# Lecture Notes: Reading Substitutions at a Designed Interface

The target is a DUF3303 domain-containing protein from Actinomycetota; the sequence shown may be one domain of it.

Target sequence: MAVFNGALPILPGKEQGGRDFAAACMGERRKGFEAQLARSGLTRETWALQETPMGSFMLVWFEAPDIEKAFTDLATTGDEFTAWFRDQVKDVTGVDLGAPPESPPPDVLVDWTS

Starting binder: SEELERKAQRAYEILRDNDAKDLTEEQRQEVMEALKAMQEELRSNPNNFEVRMAFKGQKYVMEQAQGPEVVEDFLQ

The predicted pose of the binder on its target:
């Protein structure tokens, strides 16, 4: 198991959109969300919204066997849910999950499990 | 710097509280000047994470509202 831990900028004024997106994933869109997570072998994922005076971040942590494959699956899966998911990410953050990443993933320094 | 943080915070507040397509000329100039200040900071300190994230988000919003060419011309 590998871990991703990173941050996405939340566009100014899109904080509620980010909360609504998360709620939809855990509510009305949950079946699609769980199917997408299962496709990439995710065993746990959390999103946290952090506000600061200069802007907000969506803090993302997840476990998967292969982090690069998990992002490739998000970029390339052609079903209706994943298209909606990419659109939501772009609307809230400006990030296009279908495009090549603009920076390397964060360097995980500690990954401890009991 | 403290001055850069103040500019970036002011620009964030403008974009948070207004539709970016409807900014006054003064508000638009404040946001564009903050983008330029953040860009200059990132040239010197490319690993300034907080500034990089604010720059990305604010730049994206202005590009969608004003046009990418307008923003790029200003930031040259």
């Amino acid at each position: 198991m590998a871990v991703f831990n990173g941050a996405l900028p939340i566009l100014p004024g899109k904080e509620q959109g980010g909360r609504d997106f998360a709620a939809a994933c855990m509510g009305e869109r949950r079946k699609g969300f769980e199917a997408q997570l299962a496709r990439s072998g995710l065993t746990r994922e959390t999103w946290a919204l952090q506000e600061t005076p200069m802007g907000s971040f969506m803090l993302v942590w997840f476990e998967a066997p292969d982090i690069e494959k998990a992002f490739t699956d998000l970029a390339t899966t052609g079903d209706e849910f994943t298209a909606w998911f990419r659109d939501q990410v772009k609307d809230v953050t400006g990030v296009d999950l279908g495009a090549p990443p603009e920076s390397p993933p964060p360097d995980v320094l500690v990954d401890w499990t009991s | 710097s403290e001055e850069l943080e103040r500019k970036a915070q002011r620009a964030y507040e403008i974009l948070r509280d207004n539709d970016a397509k409807d900014l006054t000329e003064e508000q638009r100039q404040e946001v564009m000047e903050a983008l330029k200040a953040m860009q200059e900071e990132l040239r010197s300190n490319p690993n300034n994470f907080e500034v990089r994230m604010a720059f990305k988000g604010q730049k994206y919003v202005m590009e969608q509202a004003q046009g990418p060419e307008v923003v790029e011309d200003f930031l040259q």

Every structure and outcome here was computed; no measured affinities support them, so each verdict on binding is a prediction.

## 1. Q9I + E63V

The starting design was the first template. Its Gln9, in helix 1, lay against the target's Pro53, while Glu63, in helix 3, had no lasting target contact. The double mutant was superior by the score and became the template. Ile9 kept Pro53 and added the target's Met54; Val63 still touched nothing steadily. A greasy side chain probably suits this apolar pair better than an amide, though the two substitutions were not separated.

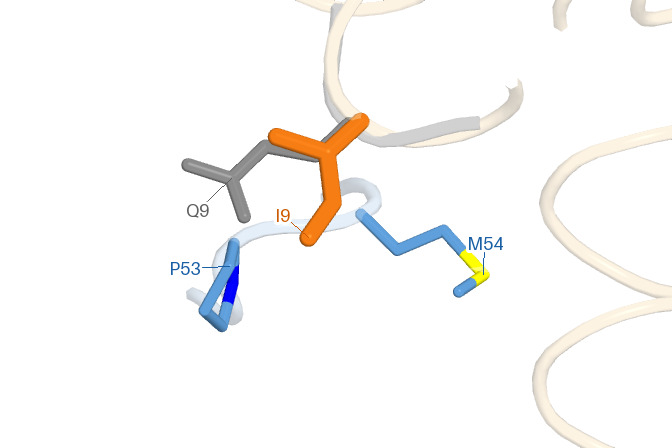
Q9I beside the target's Pro53 and Met54, with the old side chain in gray, the new one in orange and the target's residues in blue. Each close-up shows one of several predicted models, with close polar atoms joined by dashes; a bond that most other predictions lack is treated as absent in the text.

## 2. Y12K

Tyr12, in the binder's helix 1, touched the target's Pro12, Met54 and Gly55 and hydrogen-bonded to its Glu15. By the score, the lysine mutant was superior to the template and replaced it. Lys12 kept Pro12 and formed a hydrogen bond to the backbone of the target's Pro53. The binder's Ala8 and Ala54 both lost Met54. With fewer contacts overall, the contact list does not explain the predicted gain.

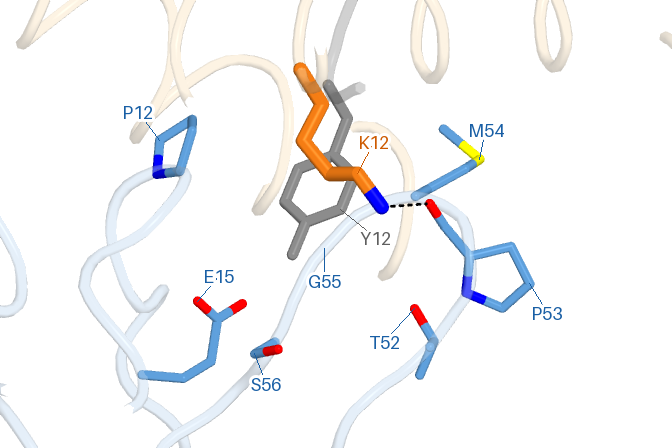
Y12K near the target's Pro12, Glu15, Pro53 and Met54.

## 3. E50F + Y60N

Both positions lie in the binder's helix 3. Glu50 hydrogen-bonded to the target's Thr52 and touched Met54; Tyr60 covered Leu11, Lys90 and Gly94. This mutant was far inferior by the score, so the template stayed. Phe50 moved to the target's Phe57, and Asn60 kept only Leu11. Elsewhere, binder Arg16 lost Pro12 and Phe49 lost Ala7, while Ala8 gained Met54. Asparagine is probably too small to replace tyrosine's cover, but the pair hides each share.

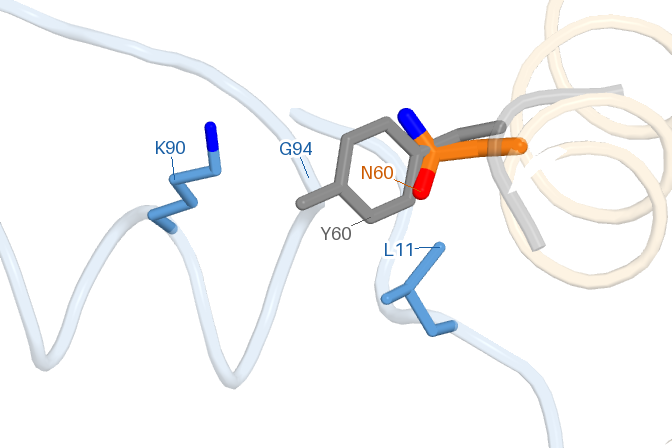
Y60N beside the target's Leu11, Lys90 and Gly94.

## 4. N47D

Asn47 sits in a loop of the binder and had no steady contact with the target. The aspartate mutant was level with the template by the score, and the template was kept. Asp47 also touched nothing steadily, although the binder's Met53 picked up the target's Ala7 and Leu8. A side chain this far from the target probably has little direct say in predicted binding.

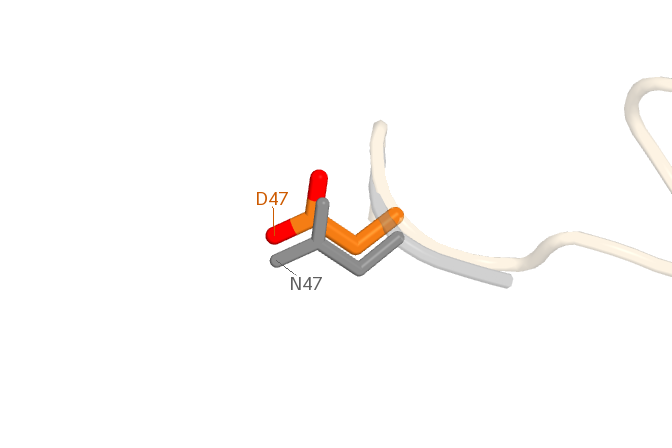
N47D, with no target residue close enough to be drawn.

## 5. E50Y

Here Glu50 was replaced alone. In the template it hydrogen-bonded to the target's Thr52 and rested on Met54. The score placed the tyrosine mutant as inferior, and the template did not change. Tyr50 touched Thr52 and Phe57 but lost both the hydrogen bond and Met54. The likely cost was trading a small charged group for a bulky ring.

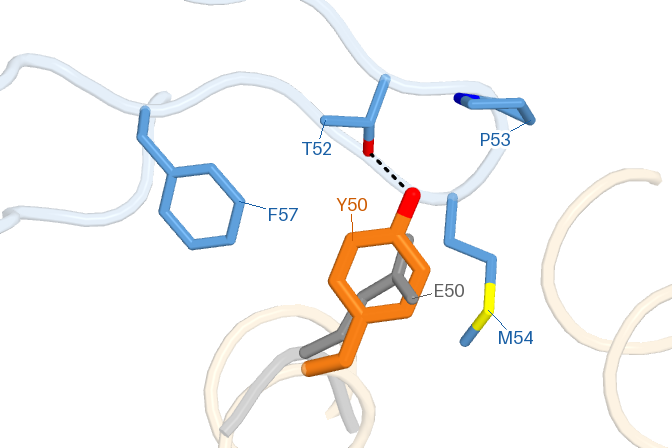
E50Y near the target's Thr52, Pro53, Met54 and Phe57.

## 6. E5R + R16P

Both residues belong to the binder's helix 1: Glu5 touched the target's Met54, and Arg16 touched Pro12 and Gly13. The double mutant was inferior by a wide margin in the score; the template stood. Arg5 and Pro16 kept those same contacts, yet neighboring Lys12 lost Pro12 and its hydrogen bond to Pro53, moving to Gly55. Proline fits poorly inside a helix, which may have disturbed this stretch, but E5R could also have contributed.

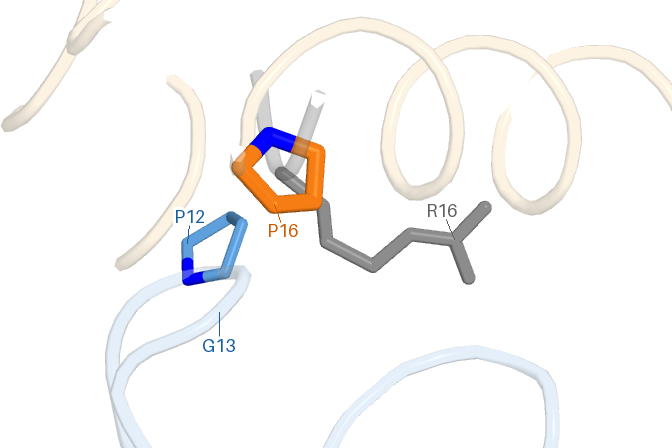
R16P beside the target's Pro12 and Gly13.

## 7. R16Y + Y60L

Arg16 touched the target's Pro12 and Gly13, and Tyr60 touched Leu11, Lys90 and Gly94. Against the template, this mutant was far inferior by the score and was not carried forward. Tyr16 kept only Gly13, and Leu60 lost Lys90 while holding Leu11 and Gly94. Leucine is apolar but lacks an aromatic ring, a possible handicap at position 60; the two effects cannot be separated.

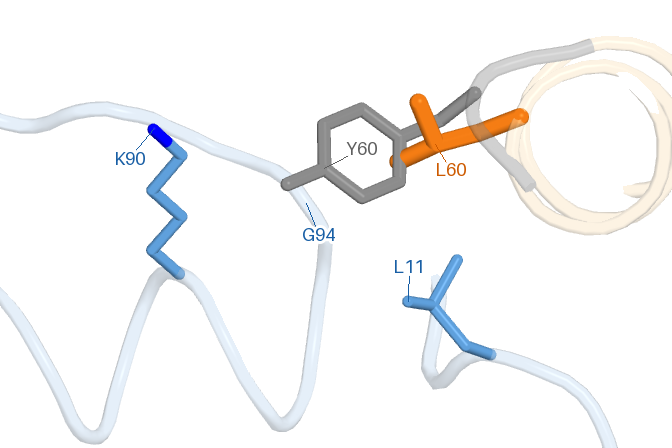
Y60L beside the target's Leu11, Lys90 and Gly94.

## 8. L15Y

Leu15, in the binder's helix 1, lay against the target's Pro12. Changing it alone gave a mutant far inferior by the score, leaving the template in place. Tyr15 still touched Pro12, but the binder's Lys12 and Arg16 both lost it. The larger ring probably crowded out its neighbors.

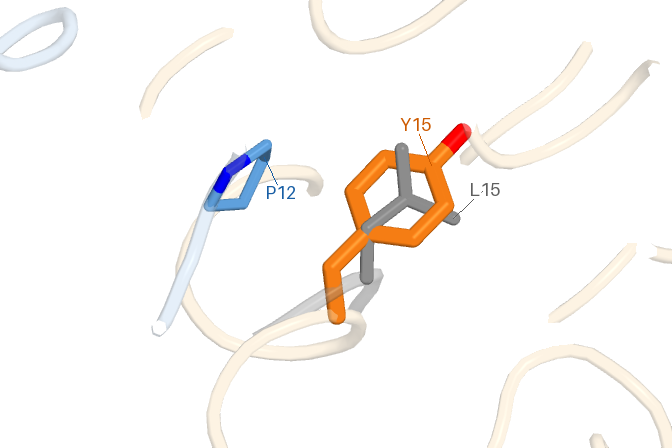
L15Y beside the target's Pro12.

## 9. A54Y

Ala54, in the binder's helix 3, made only slight contact with the target's Met54. The tyrosine mutant was far inferior by the score, and the template remained. The model could not settle on a reliable placement, so no new contacts can be read. Tyrosine is much larger than alanine, and there may simply be no room for it.

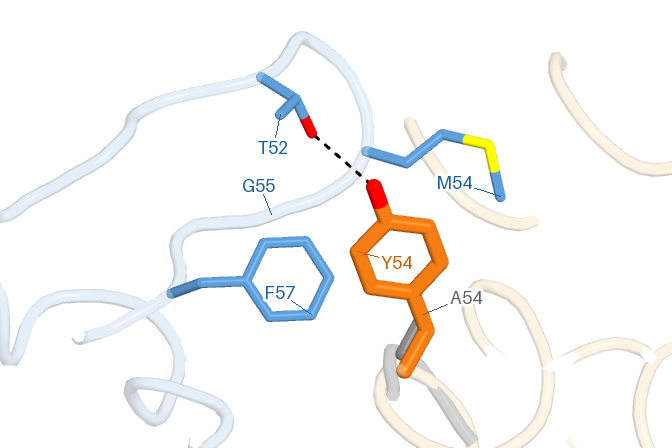
A54Y near the target's Thr52, Met54, Gly55 and Phe57.

## 10. L15F + Y60W

Leu15 rested on the target's Pro12, and Tyr60 on Leu11, Lys90 and Gly94. Scored against the template, the double mutant was far inferior and was dropped. Its predicted pose was too uncertain to give contacts. Both new side chains are larger than the old ones, so crowding is plausible, at either site or both.

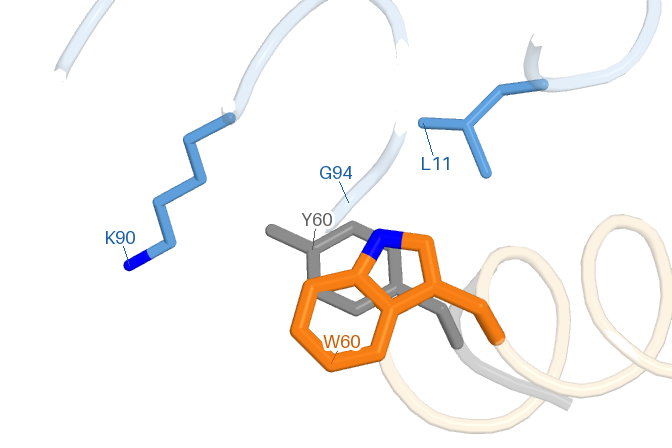
Y60W near the target's Leu11, Lys90 and Gly94.

## 11. A8Q + R16I

In the binder's helix 1, Ala8 grazed the target's Met54, and Arg16 touched Pro12 and Gly13. The score made this mutant far inferior, so the template carried on. No dependable pose emerged. Gln8 is larger and more polar than alanine, while Ile16 gives up a positive charge; either change could be responsible.

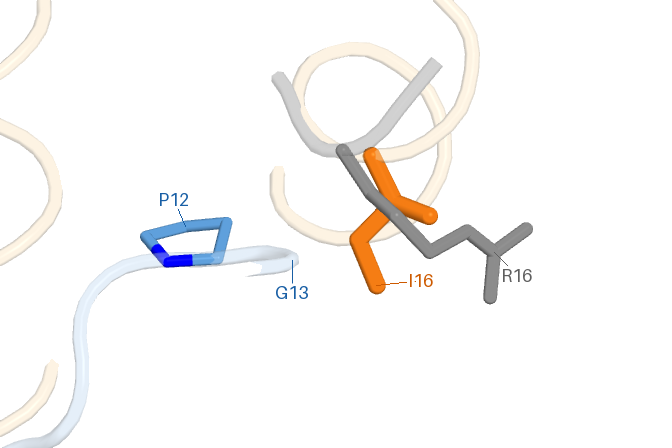
R16I near the target's Pro12 and Gly13.

## 12. E5A + M53K

Glu5 touched the target's Met54. Met53, in the binder's helix 3, sat against Pro9 and Phe57. The mutant proved far inferior by the score, and the template was retained. Again the model offered no trustworthy pose. A charged lysine is a poor match for apolar Pro9 and Phe57, a likely part of the loss, though E5A was never tested alone.

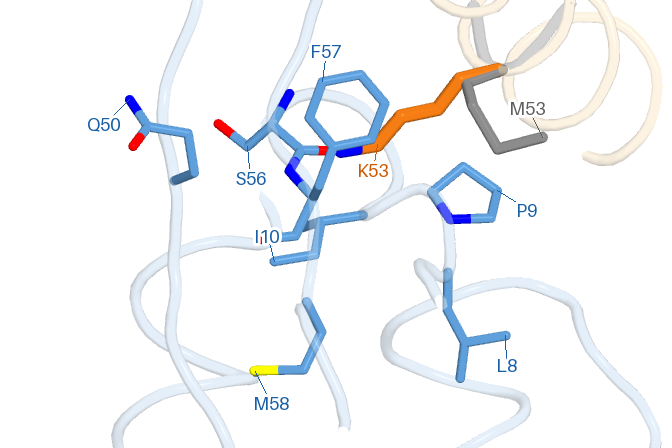
M53K laid onto the earlier design's pose, near the target's Leu8, Pro9, Ile10 and Phe57.

## 13. I9T + Y60F

Ile9 touched the target's Pro53 and Met54; Tyr60 touched Leu11, Lys90 and Gly94. By the score this mutant was far inferior to the template, which stayed. Its pose could not be predicted with confidence. Threonine is smaller and more polar than isoleucine, so it may have weakened the apolar contact, but this pair alone cannot apportion blame.

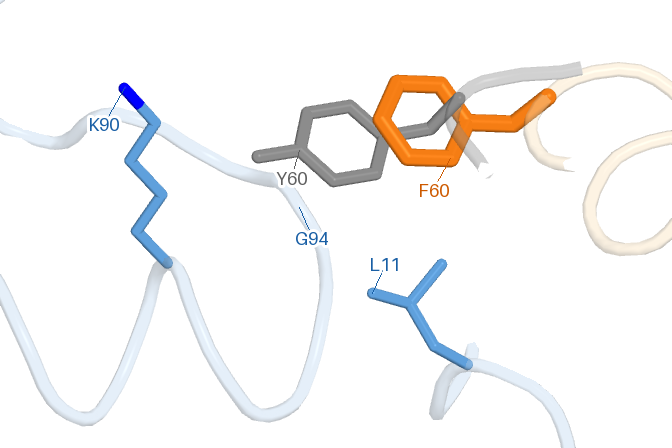
Y60F near the target's Leu11, Lys90 and Gly94.

## 14. I9F

Ile9 was changed alone, starting from its contacts with the target's Pro53 and Met54. The phenylalanine mutant was inferior by the score, and the template held. Phe9 kept Pro53 but lost Met54, even as the binder's Ala8, Val51 and Ala54 gained it. The ring is bulkier than isoleucine and probably fits less well.

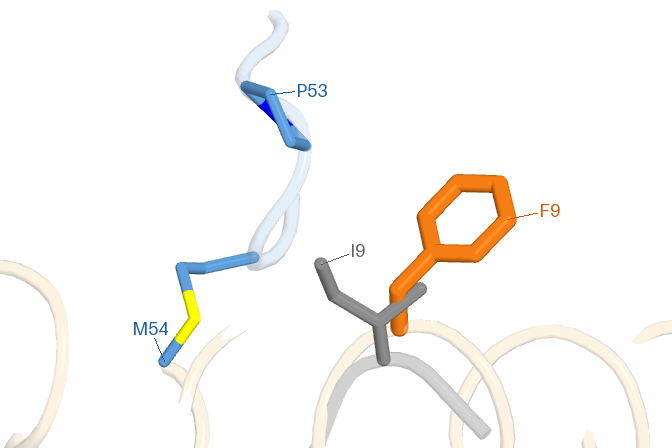
I9F beside the target's Pro53 and Met54.

## 15. I9E + K12Y

Ile9 lay on the target's Pro53 and Met54, and Lys12 on Pro12, with a hydrogen bond to the backbone of Pro53. This mutant was inferior to the template by the score and went no further. Glu9 kept both its contacts; Tyr12 regained Met54, Gly55 and the hydrogen bond to Glu15. Arg16 lost Pro12. A charge against apolar residues may have hurt, but K12Y also undid a substitution that had scored well alone.

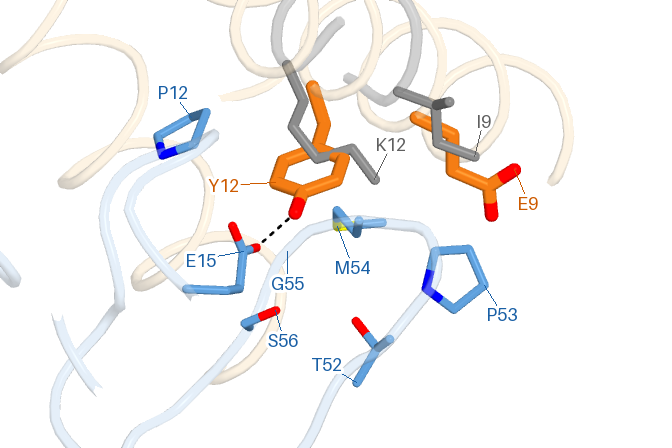
I9E and K12Y near the target's Pro12, Glu15, Pro53 and Met54.

## 16. K12R + L15M

Lys12 touched the target's Pro12 and hydrogen-bonded to the backbone of Pro53; Leu15 also touched Pro12. The double mutant was far inferior by the score, and the template remained. Yet Arg12 gained a salt bridge with the target's Glu15, a hydrogen bond to the backbone of Ile10 and contact with Gly55, while Met15 kept Pro12. These contacts do not explain the predicted loss.

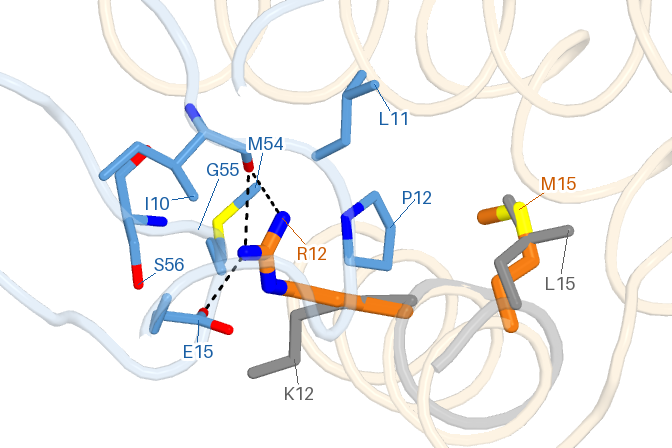
K12R and L15M near the target's Ile10, Pro12, Glu15 and Gly55.

## 17. F49Y + M53I

In the binder's helix 3, Phe49 touched the target's Ala7 and Phe57, and Met53 touched Pro9 and Phe57. The mutant came out far inferior by the score; the template was unchanged. Tyr49 hydrogen-bonded to the backbone of Ala7 but lost Phe57, while Ile53 kept both partners. Lys12 and Arg16 lost Pro12. Tyrosine's added polarity may suit this apolar patch poorly, though M53I shares the uncertainty.

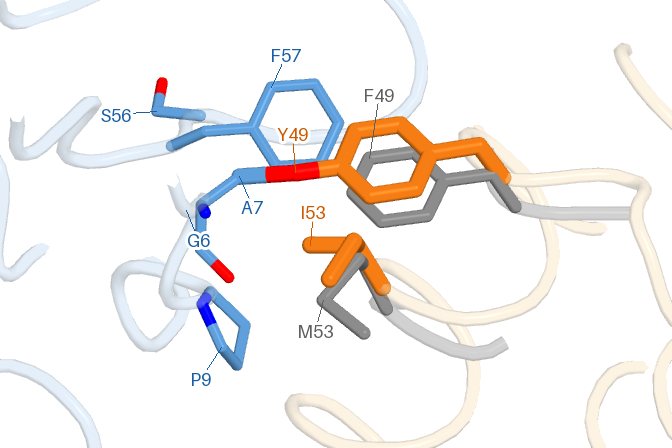
F49Y and M53I near the target's Ala7, Pro9 and Phe57.

## 18. G57A + P68K

Gly57, in the binder's helix 3, only skimmed the target's Leu11; Pro68, in helix 4, had no steady contact. This mutant was superior by the score and became the template. Ala57 now touched Leu11 firmly, while Lys68 still met nothing. The added methyl group probably helped, but P68K was not tested separately.

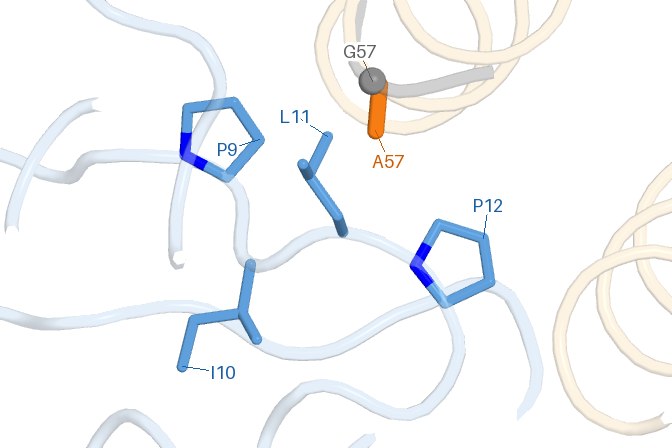
G57A near the target's Pro9, Ile10, Leu11 and Pro12.

## 19. Y60F

Tyr60 was changed alone, from contacts with the target's Leu11 and Gly94. By the score, the mutant matched the template, which was kept. Phe60 held both residues and added Lys90. The ring appears to matter more than the hydroxyl.

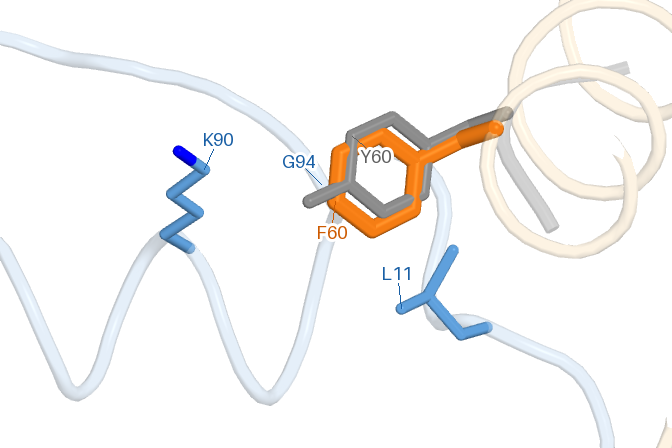
Y60F beside the target's Leu11, Lys90 and Gly94.

## The overall best

The best design is the template from G57A + P68K, which also carries Q9I, E63V and Y12K. It was far superior to the starting design by the score, with a confidently predicted interface.

Final binder: SEELERKAIRAKEILRDNDAKDLTEEQRQEVMEALKAMQEELRSNPNNFEVRMAFKAQKYVMVQAQGKEVVEDFLQ

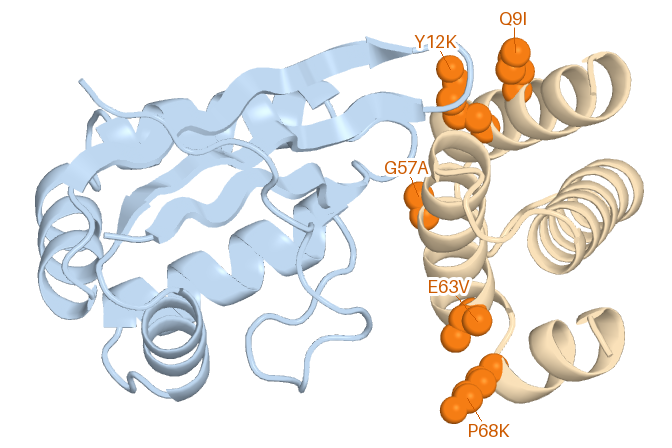
The whole final complex, with the target in pale blue, the binder in pale orange and the side chains that differ from the start as orange spheres.

## What this target wants from a binder

The predictions favor two helices with mostly apolar contacts. On helix 1, position 9 favors isoleucine against the target's Pro53 and Met54; phenylalanine alone was inferior. Leucine at 15 suits Pro12, and tyrosine there was strongly disfavored. Lysine at 12 outscored tyrosine, while arginine was tried only alongside L15M. Arg16 is best kept, though its replacements always came in pairs.

On helix 3, Phe49 and Met53 cover the target's Ala7, Pro9 and Phe57, and apolar side chains look safest there, on evidence from paired substitutions only. Glu50 outscored tyrosine. Position 54 favors a small residue, and alanine at 57 appears to suit Leu11. Position 60 wants an aromatic ring of modest size: phenylalanine equaled tyrosine, while the other replacements failed only in pairs. Lys56, which was never varied, forms a salt bridge with the target's Glu102.

The predictions advise against bulk at 15 and 54, and probably against charge facing the apolar patches. They also warn that more contacts need not mean a better score.